# Fitting a nanobody to a RelE/ParE family toxin

How do you cover a patch of exposed hydrophobic side chains while satisfying the charged and polar groups around it? That is the problem on this type II toxin-antitoxin system RelE/ParE family toxin from Alphaproteobacteria, whose strands display leucine, methionine and phenylalanine near arginines and lysines. All structures and binding effects here come from a prediction model, with no laboratory test behind them.

Target, possibly one domain of the protein: MQPPVNVLQACFYMSKSGRQPVREWLLEMTREDRPTIGEDIKTLEYCWPVGMPRCRAIKGVRHMYEVRSNISDGRTARVLFLLNGGQMVLLHGFLK

Starting nanobody: EVQLVESGGGLVQAGGSLRLSCVASGIGRNLEFMAWYRQPPGNERDWVATIAVDLIIYADSVKGRFTVSRDNAKNTLYLQMNSLEPEDTATYYCWDYVDDIWGQGTLVTVSS

Predicted starting complex, target first:
Amino acid sequence: MQPPVNVLQACFYMSKSGRQPVREWLLEMTREDRPTIGEDIKTLEYCWPVGMPRCRAIKGVRHMYEVRSNISDGRTARVLFLLNGGQMVLLHGFLK
Amino acid sequence: EVQLVESGGGLVQAGGSLRLSCVASGIGRNLEFMAWYRQPPGNERDWVATIAVDLIIYADSVKGRFTVSRDNAKNTLYLQMNSLEPEDTATYYCWDYVDDIWGQGTLVTVSS
Repeated sequence: MQPPVNVLQACFYMSKSGRQPVREWLLEMTREDRPTIGEDIKTLEYCWPVGMPRCRAIKGVRHMYEVRSNISDGRTARVLFLLNGGQMVLLHGFLK
Repeated sequence: EVQLVESGGGLVQAGGSLRLSCVASGIGRNLEFMAWYRQPPGNERDWVATIAVDLIIYADSVKGRFTVSRDNAKNTLYLQMNSLEPEDTATYYCWDYVDDIWGQGTLVTVSS
């Protein structure tokens, strides 16, 4: 059922072993940076579609995208996700 | 320093099979977010398949014929290619999403 408020619903990918890589990675982020990343993900949930510079389509890979967050120390947090129906399945996070 | 080296390419008849390898060196992490691409002669590089942790997705043109697998003990990503067609002729590349690193490529030629 489509959510009445959100365009997309973000969820954490869970591997066969039960790991949720993005959830675990977010818990490693600082109290300053974690909310920034979370708000950018939430922006995609409410405002999809969202383009550059906040969200990049992965060239040639259908339904694969990357959301980008400007965090402390001039770094960019990147979260790779798969778009499946109304879901943003969060696959991997890293800093650059 | 991360390096990816593809191997296993060659000449094969239509309907045949070939297994490509992508060996990673200098990686201090598992090969969790990798992809295979191919570049047909005179064309742009096309996406073939992606592995993201346990999730594997394929381009429609290869689905059911190609299989990706990974051996973490050998830091190696594989592409098993079955029922090859002349349209599969290309230089095949592996790509690491995390560090945005490409291999040098391995040529696959499928003859009629």

Numbering is sequential along each chain, not an antibody scheme. Initially, the binder's Phe33, Trp95 and Tyr97 lie against the hydrophobic patch, framework Tyr37 and Trp47 meet the target's Lys59–Val61 loop, and CDR2 reaches target Tyr13 and Lys16. Each variant makes swaps in the incumbent, the best binder so far.

## Leu55Met and Ile57Thr

Set against the incumbent, Leu55Met with Ile57Thr is predicted to perform about equally. In CDR2, Met55 trades target Tyr13 for Leu82, Thr57 gives up marginal contacts, and neighboring Asp54 releases target Lys16. Gains and losses may cancel, and the starting design stays.

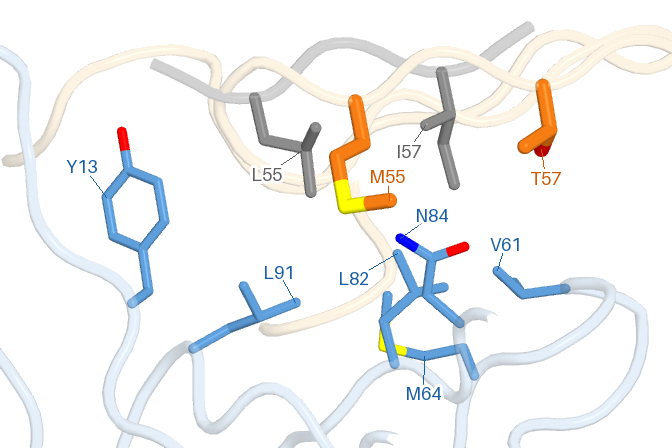
Leu55Met and Ile57Thr near target Tyr13, Val61, Met64 and Leu82, with old side chains gray, new ones orange and target residues blue. Dashes in these pictures mark polar contacts in a single prediction; the discussion ignores those that don't recur across predictions.

## Ala52Ile, Ile56Ala and Asp100Glu

In the model, Ala52Ile, Ile56Ala and Asp100Glu render the binder much stickier. CDR2's Ala52 only grazed target Leu91, whereas isoleucine packs against Leu80, Leu91 and His92. In CDR3, the longer Glu100 forms a salt bridge with target Arg78 that aspartate lacked. Position 56 has no steady contact either way. Better burial and charge pairing could both contribute, and all three swaps carry forward.

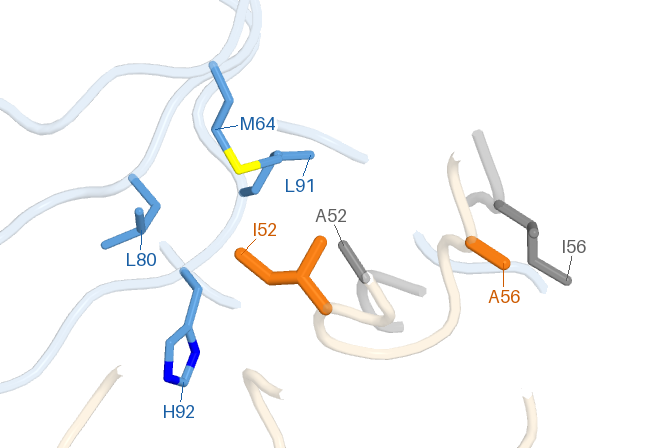
Ala52Ile and Ile56Ala with target Met64, Leu80, Leu91 and His92.

## Ile57Leu, Tyr97Ile and Val98Ile

If Ile57Leu, Tyr97Ile and Val98Ile are made, the binder is expected to bind far worse. Ile57 had little contact, but CDR3's Tyr97 rested on target Ile58, and Val98 on Phe94 with a backbone hydrogen bond to Lys96. The model cannot place this variant reliably, so no new contacts explain the drop. The incumbent stays.

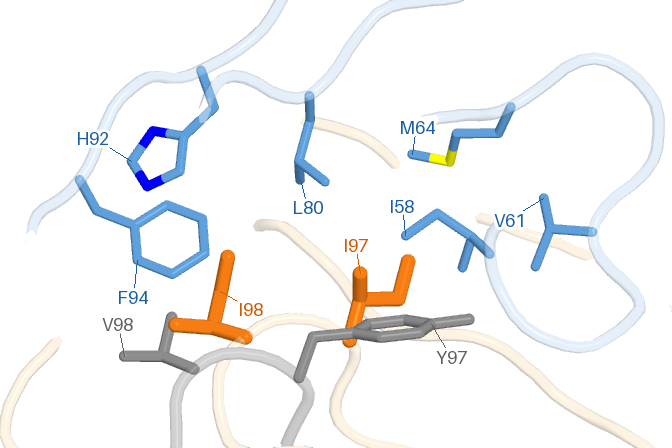
Tyr97Ile and Val98Ile with target Ile58, Leu80 and Phe94.

## Phe33Met, Asp54Ser and Leu55Tyr

The model suggests that Phe33Met, Asp54Ser and Leu55Tyr leave affinity far lower. CDR1's Phe33 covered target Met64 and Leu80, and Leu55 touched Leu91. Asp54 nestled against target Tyr13, Ser15 and Lys16, hydrogen bonding to Tyr13 and the Lys16 backbone. No trustworthy complex emerges to show which change matters, and none is kept.

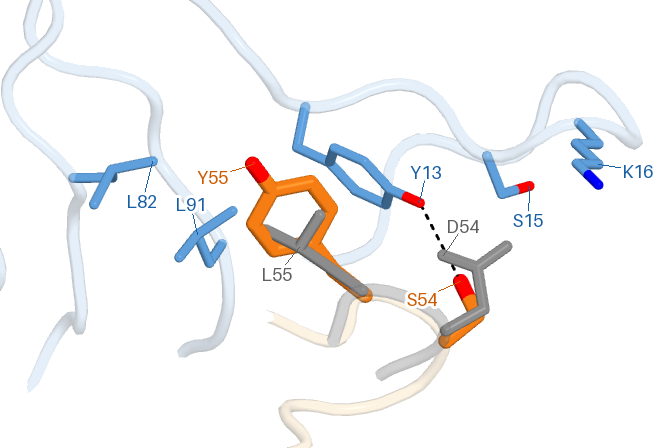
Asp54Ser and Leu55Tyr with target Tyr13, Ser15, Lys16 and Leu91.

## Asp54Tyr and Asp99Thr

For Asp54Tyr with Asp99Thr, predicted affinity is badly compromised. Tyr54 reaches target Ser15, Arg19 and Pro21 and hydrogen bonds to Arg19, but forfeits the aspartate's bonds, apparently a poor exchange. CDR3's position 99 skims target Lys96 either way. The pair is dropped.

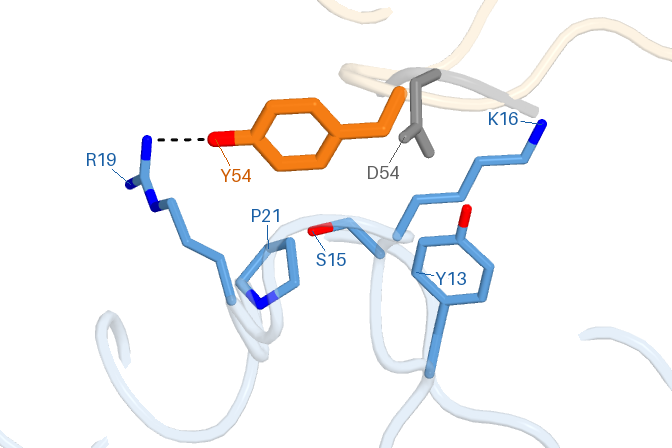
Asp54Tyr with target Tyr13, Ser15, Lys16, Arg19 and Pro21.

## Thr50Leu and Ile57Leu

With Thr50Leu and Ile57Leu, modelled binding appears greatly enhanced. Thr50 in CDR2 hardly reached target Val61, while leucine packs against both Val61 and Met64, plausibly filling a hydrophobic gap. Leu57 stays peripheral. The binder's Tyr97 also gains target Leu80, and Glu100 pairs with Lys96. This becomes the incumbent.

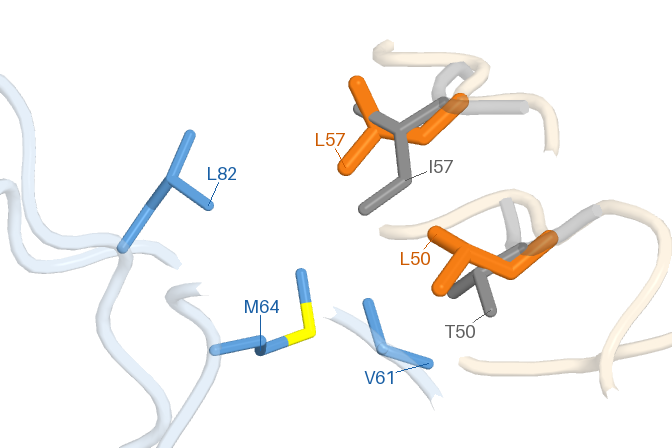
Thr50Leu and Ile57Leu with target Val61, Met64 and Leu82.

## Val53Ile and Asp54Ser

Val53Ile with Asp54Ser is predicted to underperform the incumbent by a wide margin. Val53 spanned target Tyr13 and Pro21, but isoleucine keeps only Pro21, and Ser54 loses both hydrogen bonds. CDR2's grip on the Tyr13 loop seems to loosen, and neither swap stays.

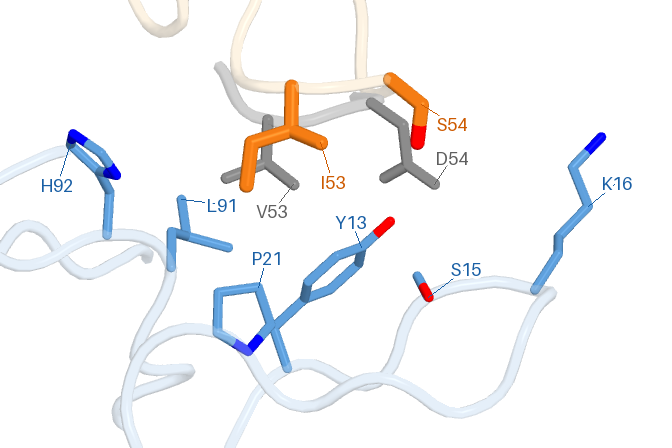
Val53Ile and Asp54Ser with target Tyr13, Ser15, Lys16 and Pro21.

## Phe33Leu, Asp54Gln and Asp99Thr

Together, Phe33Leu, Asp54Gln and Asp99Thr make the modelled binder much less sticky. Leu33 exchanges target Met64 for Phe94, while Gln54 and Thr99 make no lasting contact. The binder's Leu50 also comes off target Val61 and Met64, so the damage looks widespread. The set is discarded.

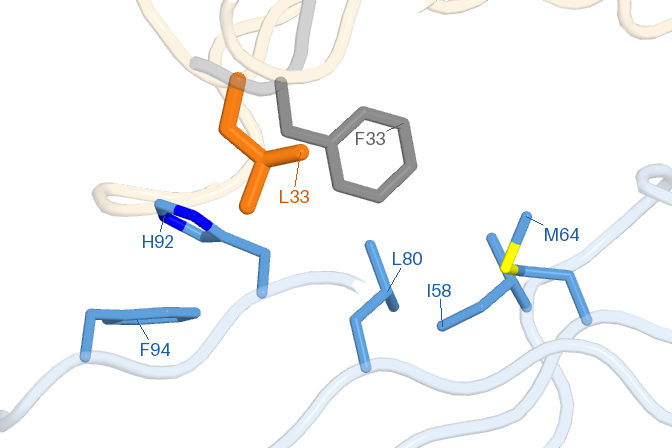
Phe33Leu with target Met64, Leu80, His92 and Phe94.

## Phe33Leu and Ile52Leu

Make Phe33Leu and Ile52Leu, and the binder should bind far worse, by prediction. Leu33 moves from target Met64 and Leu80 to His92 and Phe94, Leu52 loses His92, and the binder's Val53 leaves target Tyr13 and Pro21. Both positions remain hydrophobic, which suggests that shape matters. The incumbent holds.

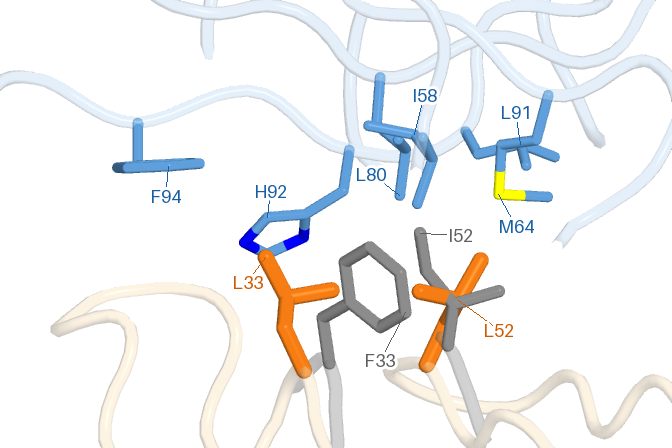
Phe33Leu and Ile52Leu with target Met64, Leu80, Leu91, His92 and Phe94.

## Phe33Ala and Asp99Asn

According to the model, Phe33Ala with Asp99Asn leaves affinity higher than before. Ala33 merely brushes target Leu80 and His92, and Asn99 stays at the edge of Lys96. The binder's Ile52 shifts from target Leu80 and His92 onto Met64, and Leu55 regains Tyr13. Removing the ring may let CDR2 settle, though the contacts do not clearly explain the gain. Both swaps carry forward.

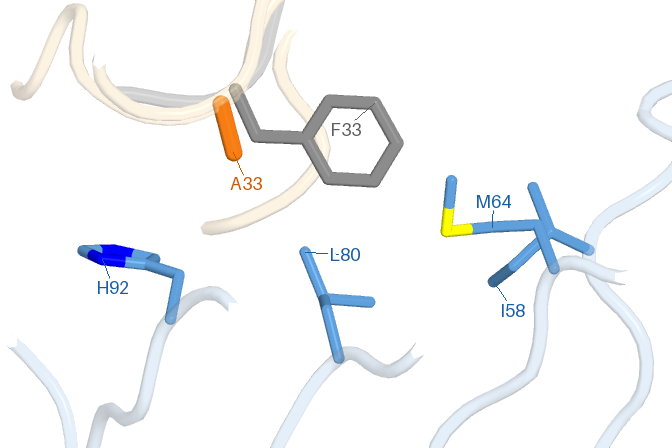
Phe33Ala with target Ile58, Met64, Leu80 and His92.

## Asp54Leu and Tyr97Phe

With Asp54Leu and Tyr97Phe, computed affinity is severely compromised. Phe97 preserves packing on target Ile58 and Leu80 and adds a backbone hydrogen bond to Arg78. Leu54, whose side chain cannot hydrogen bond, retains only target Ser15, and the binder's Glu100 nears the like-charged target Glu66. Either could be costly, and the pair is rejected.

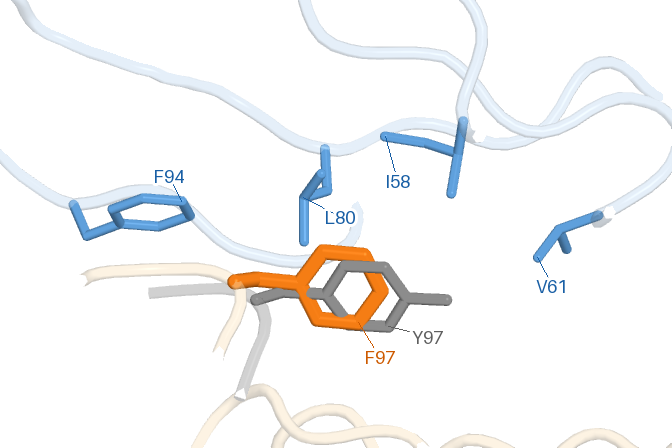
Tyr97Phe with target Ile58, Val61, Leu80 and Phe94.

## Leu55Gln and Leu57Trp

Given Leu55Gln and Leu57Trp, predicted binding appears sharply diminished. Polar Gln55 keeps target Tyr13 but loses Leu91. Leu57 had settled on target Leu82, and tryptophan adds Met64 and Leu91. Broader contact does not rescue the pair, perhaps because the ring crowds CDR2. The incumbent remains.

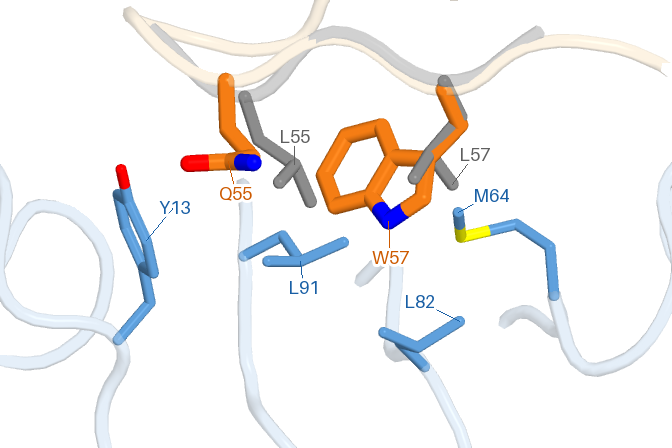
Leu55Gln and Leu57Trp with target Tyr13, Met64, Leu82 and Leu91.

## Asp54Ser, Leu57Asp and Asn99Ile

Asp54Ser, Leu57Asp and Asn99Ile are predicted to fall far short of the incumbent. Ser54 keeps just the hydrogen bond to target Tyr13. Asp57 abandons target Leu82, an unlikely partner for a carboxylate, and Ile99 remains marginal at Lys96. Nothing is kept.

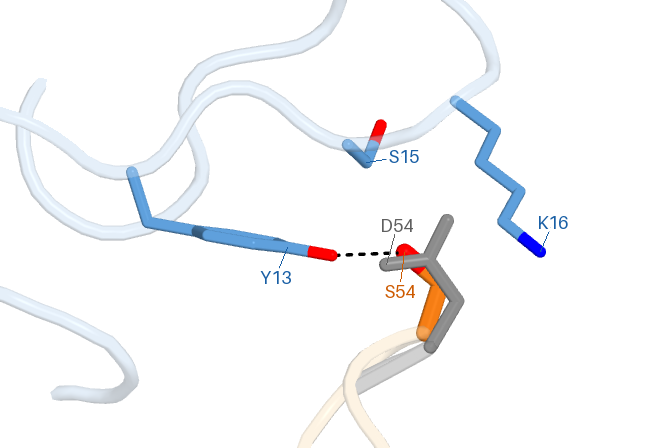
Asp54Ser with target Tyr13, Ser15 and Lys16.

## Ala33Ser and Glu100Gln

In the prediction, Ala33Ser with Glu100Gln renders the binder less sticky. Ser33 gains a hydrogen bond to target His92, but neutral Gln100 gives up the salt bridges glutamate had with target Arg56 and Arg78. The lost charge is the likelier cause, and the incumbent stays.

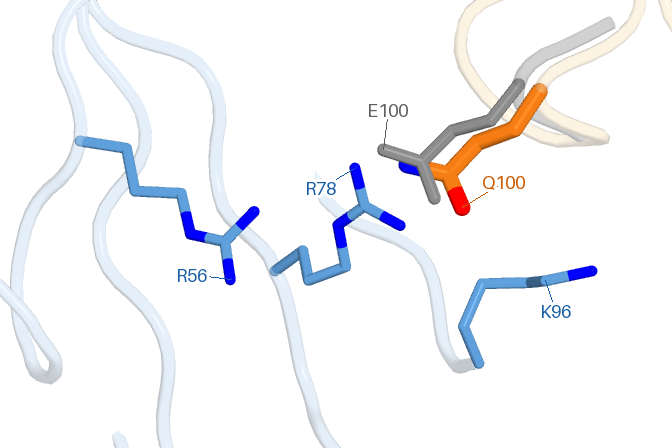
Glu100Gln with target Arg56, Arg78 and Lys96.

## Glu32Asp and Ile52Val

If Glu32Asp and Ile52Val go in, the binder is expected to bind worse. CDR1's position 32 still meets target His92, but Val52 holds Leu91 without Met64, seemingly too short to span both. Framework Tyr37 also loses its hydrogen bond to the target's Lys59 backbone. Both swaps are dropped.

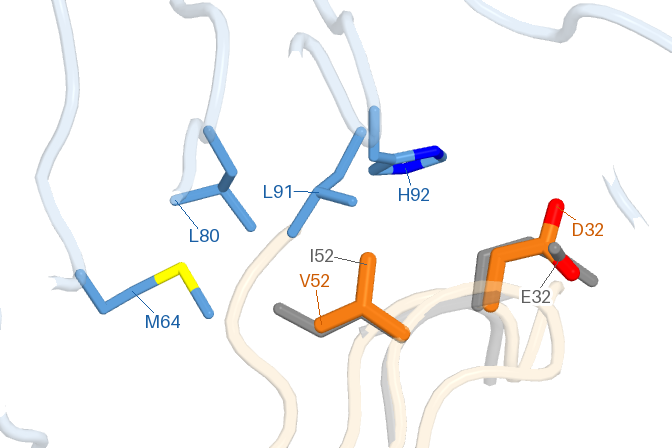
Glu32Asp and Ile52Val with target Met64, Leu80, Leu91 and His92.

## Asp54Gly and Leu55Met

The model suggests that Asp54Gly with Leu55Met leaves affinity much lower. Met55 retains target Tyr13 and Leu91 and adds Leu82, whereas Gly54 loses nearly all of the aspartate's contacts. Since Leu55Met was tolerated in another pairing, suspicion falls on glycine. The incumbent is unchanged.

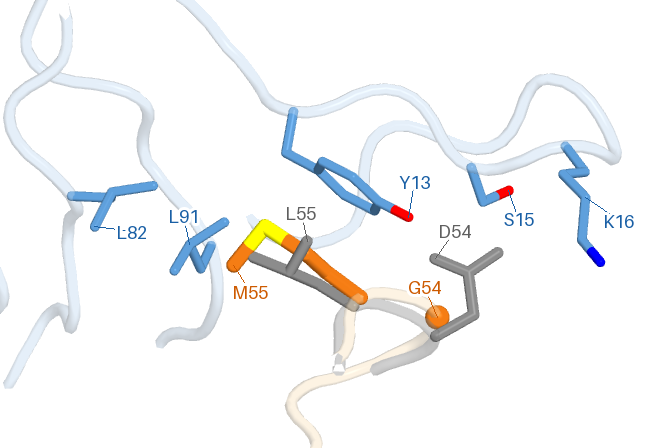
Asp54Gly and Leu55Met with target Tyr13, Ser15, Lys16, Leu82 and Leu91.

## Leu55Val and Val98Ile

For Leu55Val with Val98Ile, modelled affinity is compromised. Ile98 reproduces valine's packing on target Phe94 and its backbone bond to Lys96. The shorter Val55 keeps target Tyr13 but misses Leu91, which may account for the decline. Neither swap is retained.

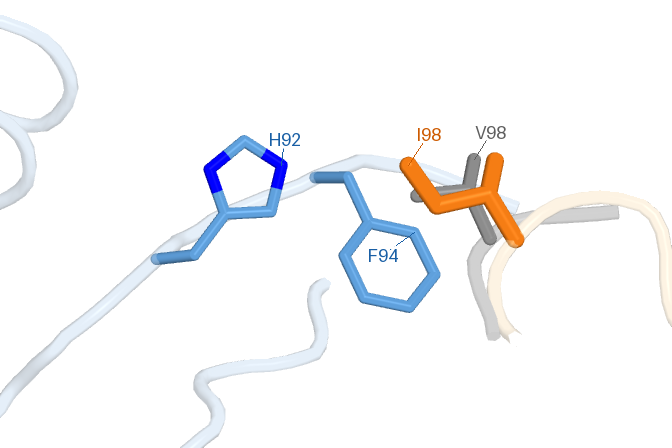
Val98Ile with target His92 and Phe94.

## Glu32Asp and Ile52Leu

In the presence of Glu32Asp and Ile52Leu, computed binding appears greatly diminished. Asp32 scarcely reaches target His92, and Leu52 exchanges Met64 for His92. The binder's Leu50 loses target Val61, Val53 loses Tyr13, and Asp54's bond to Tyr13 breaks. Leucine's different branching may again unsettle CDR2, and the pair is set aside.

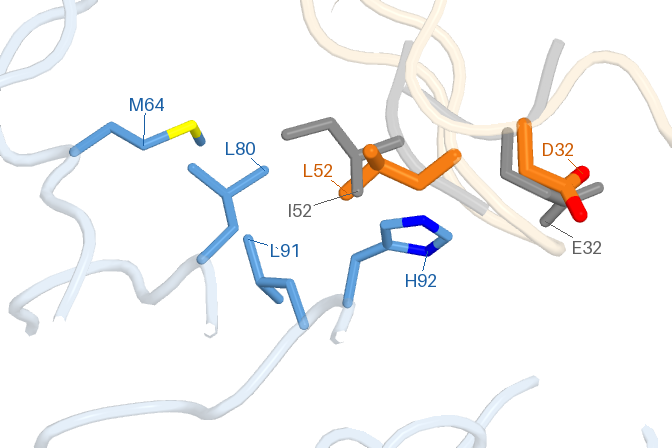
Glu32Asp and Ile52Leu with target Met64, Leu80, Leu91 and His92.

## Leu50Val, Val53Asn and Asp54Glu

Leu50Val, Val53Asn and Asp54Glu are predicted to underperform the incumbent. Val50 only grazes target Val61 and Met64, and Asn53 trades Pro21 for a hydrogen bond to the Leu91 backbone. Glu54 preserves both of the aspartate's hydrogen bonds with less packing, which may explain why this loss is milder than the others involving position 54. The incumbent stands.

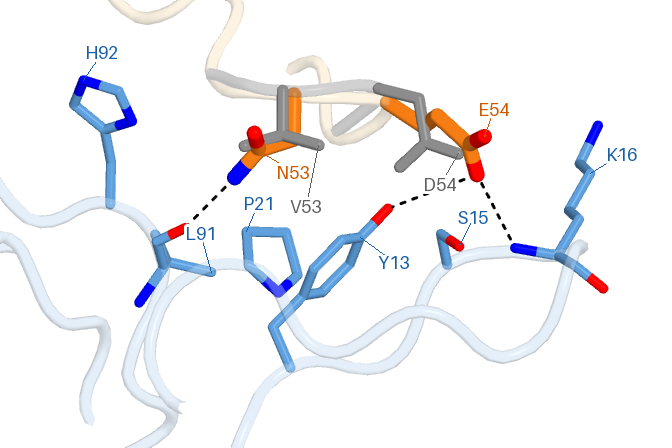
Val53Asn and Asp54Glu with target Tyr13, Ser15, Lys16, Pro21 and Leu91.

## What this target wants

The best design combines Phe33Ala, Thr50Leu, Ala52Ile, Ile56Ala, Ile57Leu, Asp99Asn and Asp100Glu. It has a confidently modelled interface and is predicted to bind far better than the start.

Final nanobody: EVQLVESGGGLVQAGGSLRLSCVASGIGRNLEAMAWYRQPPGNERDWVALIIVDLALYADSVKGRFTVSRDNAKNTLYLQMNSLEPEDTATYYCWDYVNEIWGQGTLVTVSS

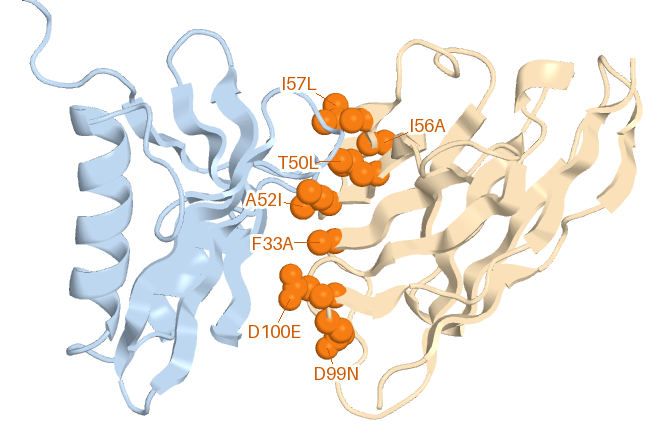
The final complex, with the target pale blue, the binder pale orange and side chains that differ from the start as orange spheres.

No swap was tested alone, so individual preferences are inferences. The predictions favor a closely fitted aliphatic CDR2: Leu50 on target Val61 and Met64, Ile52 on Met64 and Leu91, Val53 on Tyr13 and Pro21, Leu55 on Tyr13 and Leu91, and Leu57 on Leu82. Alanine suits position 33 beside them.

At the edges, they favor carboxylates: Asp54 hydrogen bonding to target Tyr13 and the Lys16 backbone, and Glu100 pairing with Arg56 and Arg78. The binder's Tyr97 and Val98 cover target Ile58, Leu80 and Phe94, Glu32 meets His92, and Tyr37 and Trp47 hold the Lys59–Val61 loop.

The predictions argue against replacing Asp54, since every variant that does so fares worse. They also disfavor neutralizing Glu100, shortening positions 50, 52 or 55, leucine at 52, and tryptophan or aspartate at 57.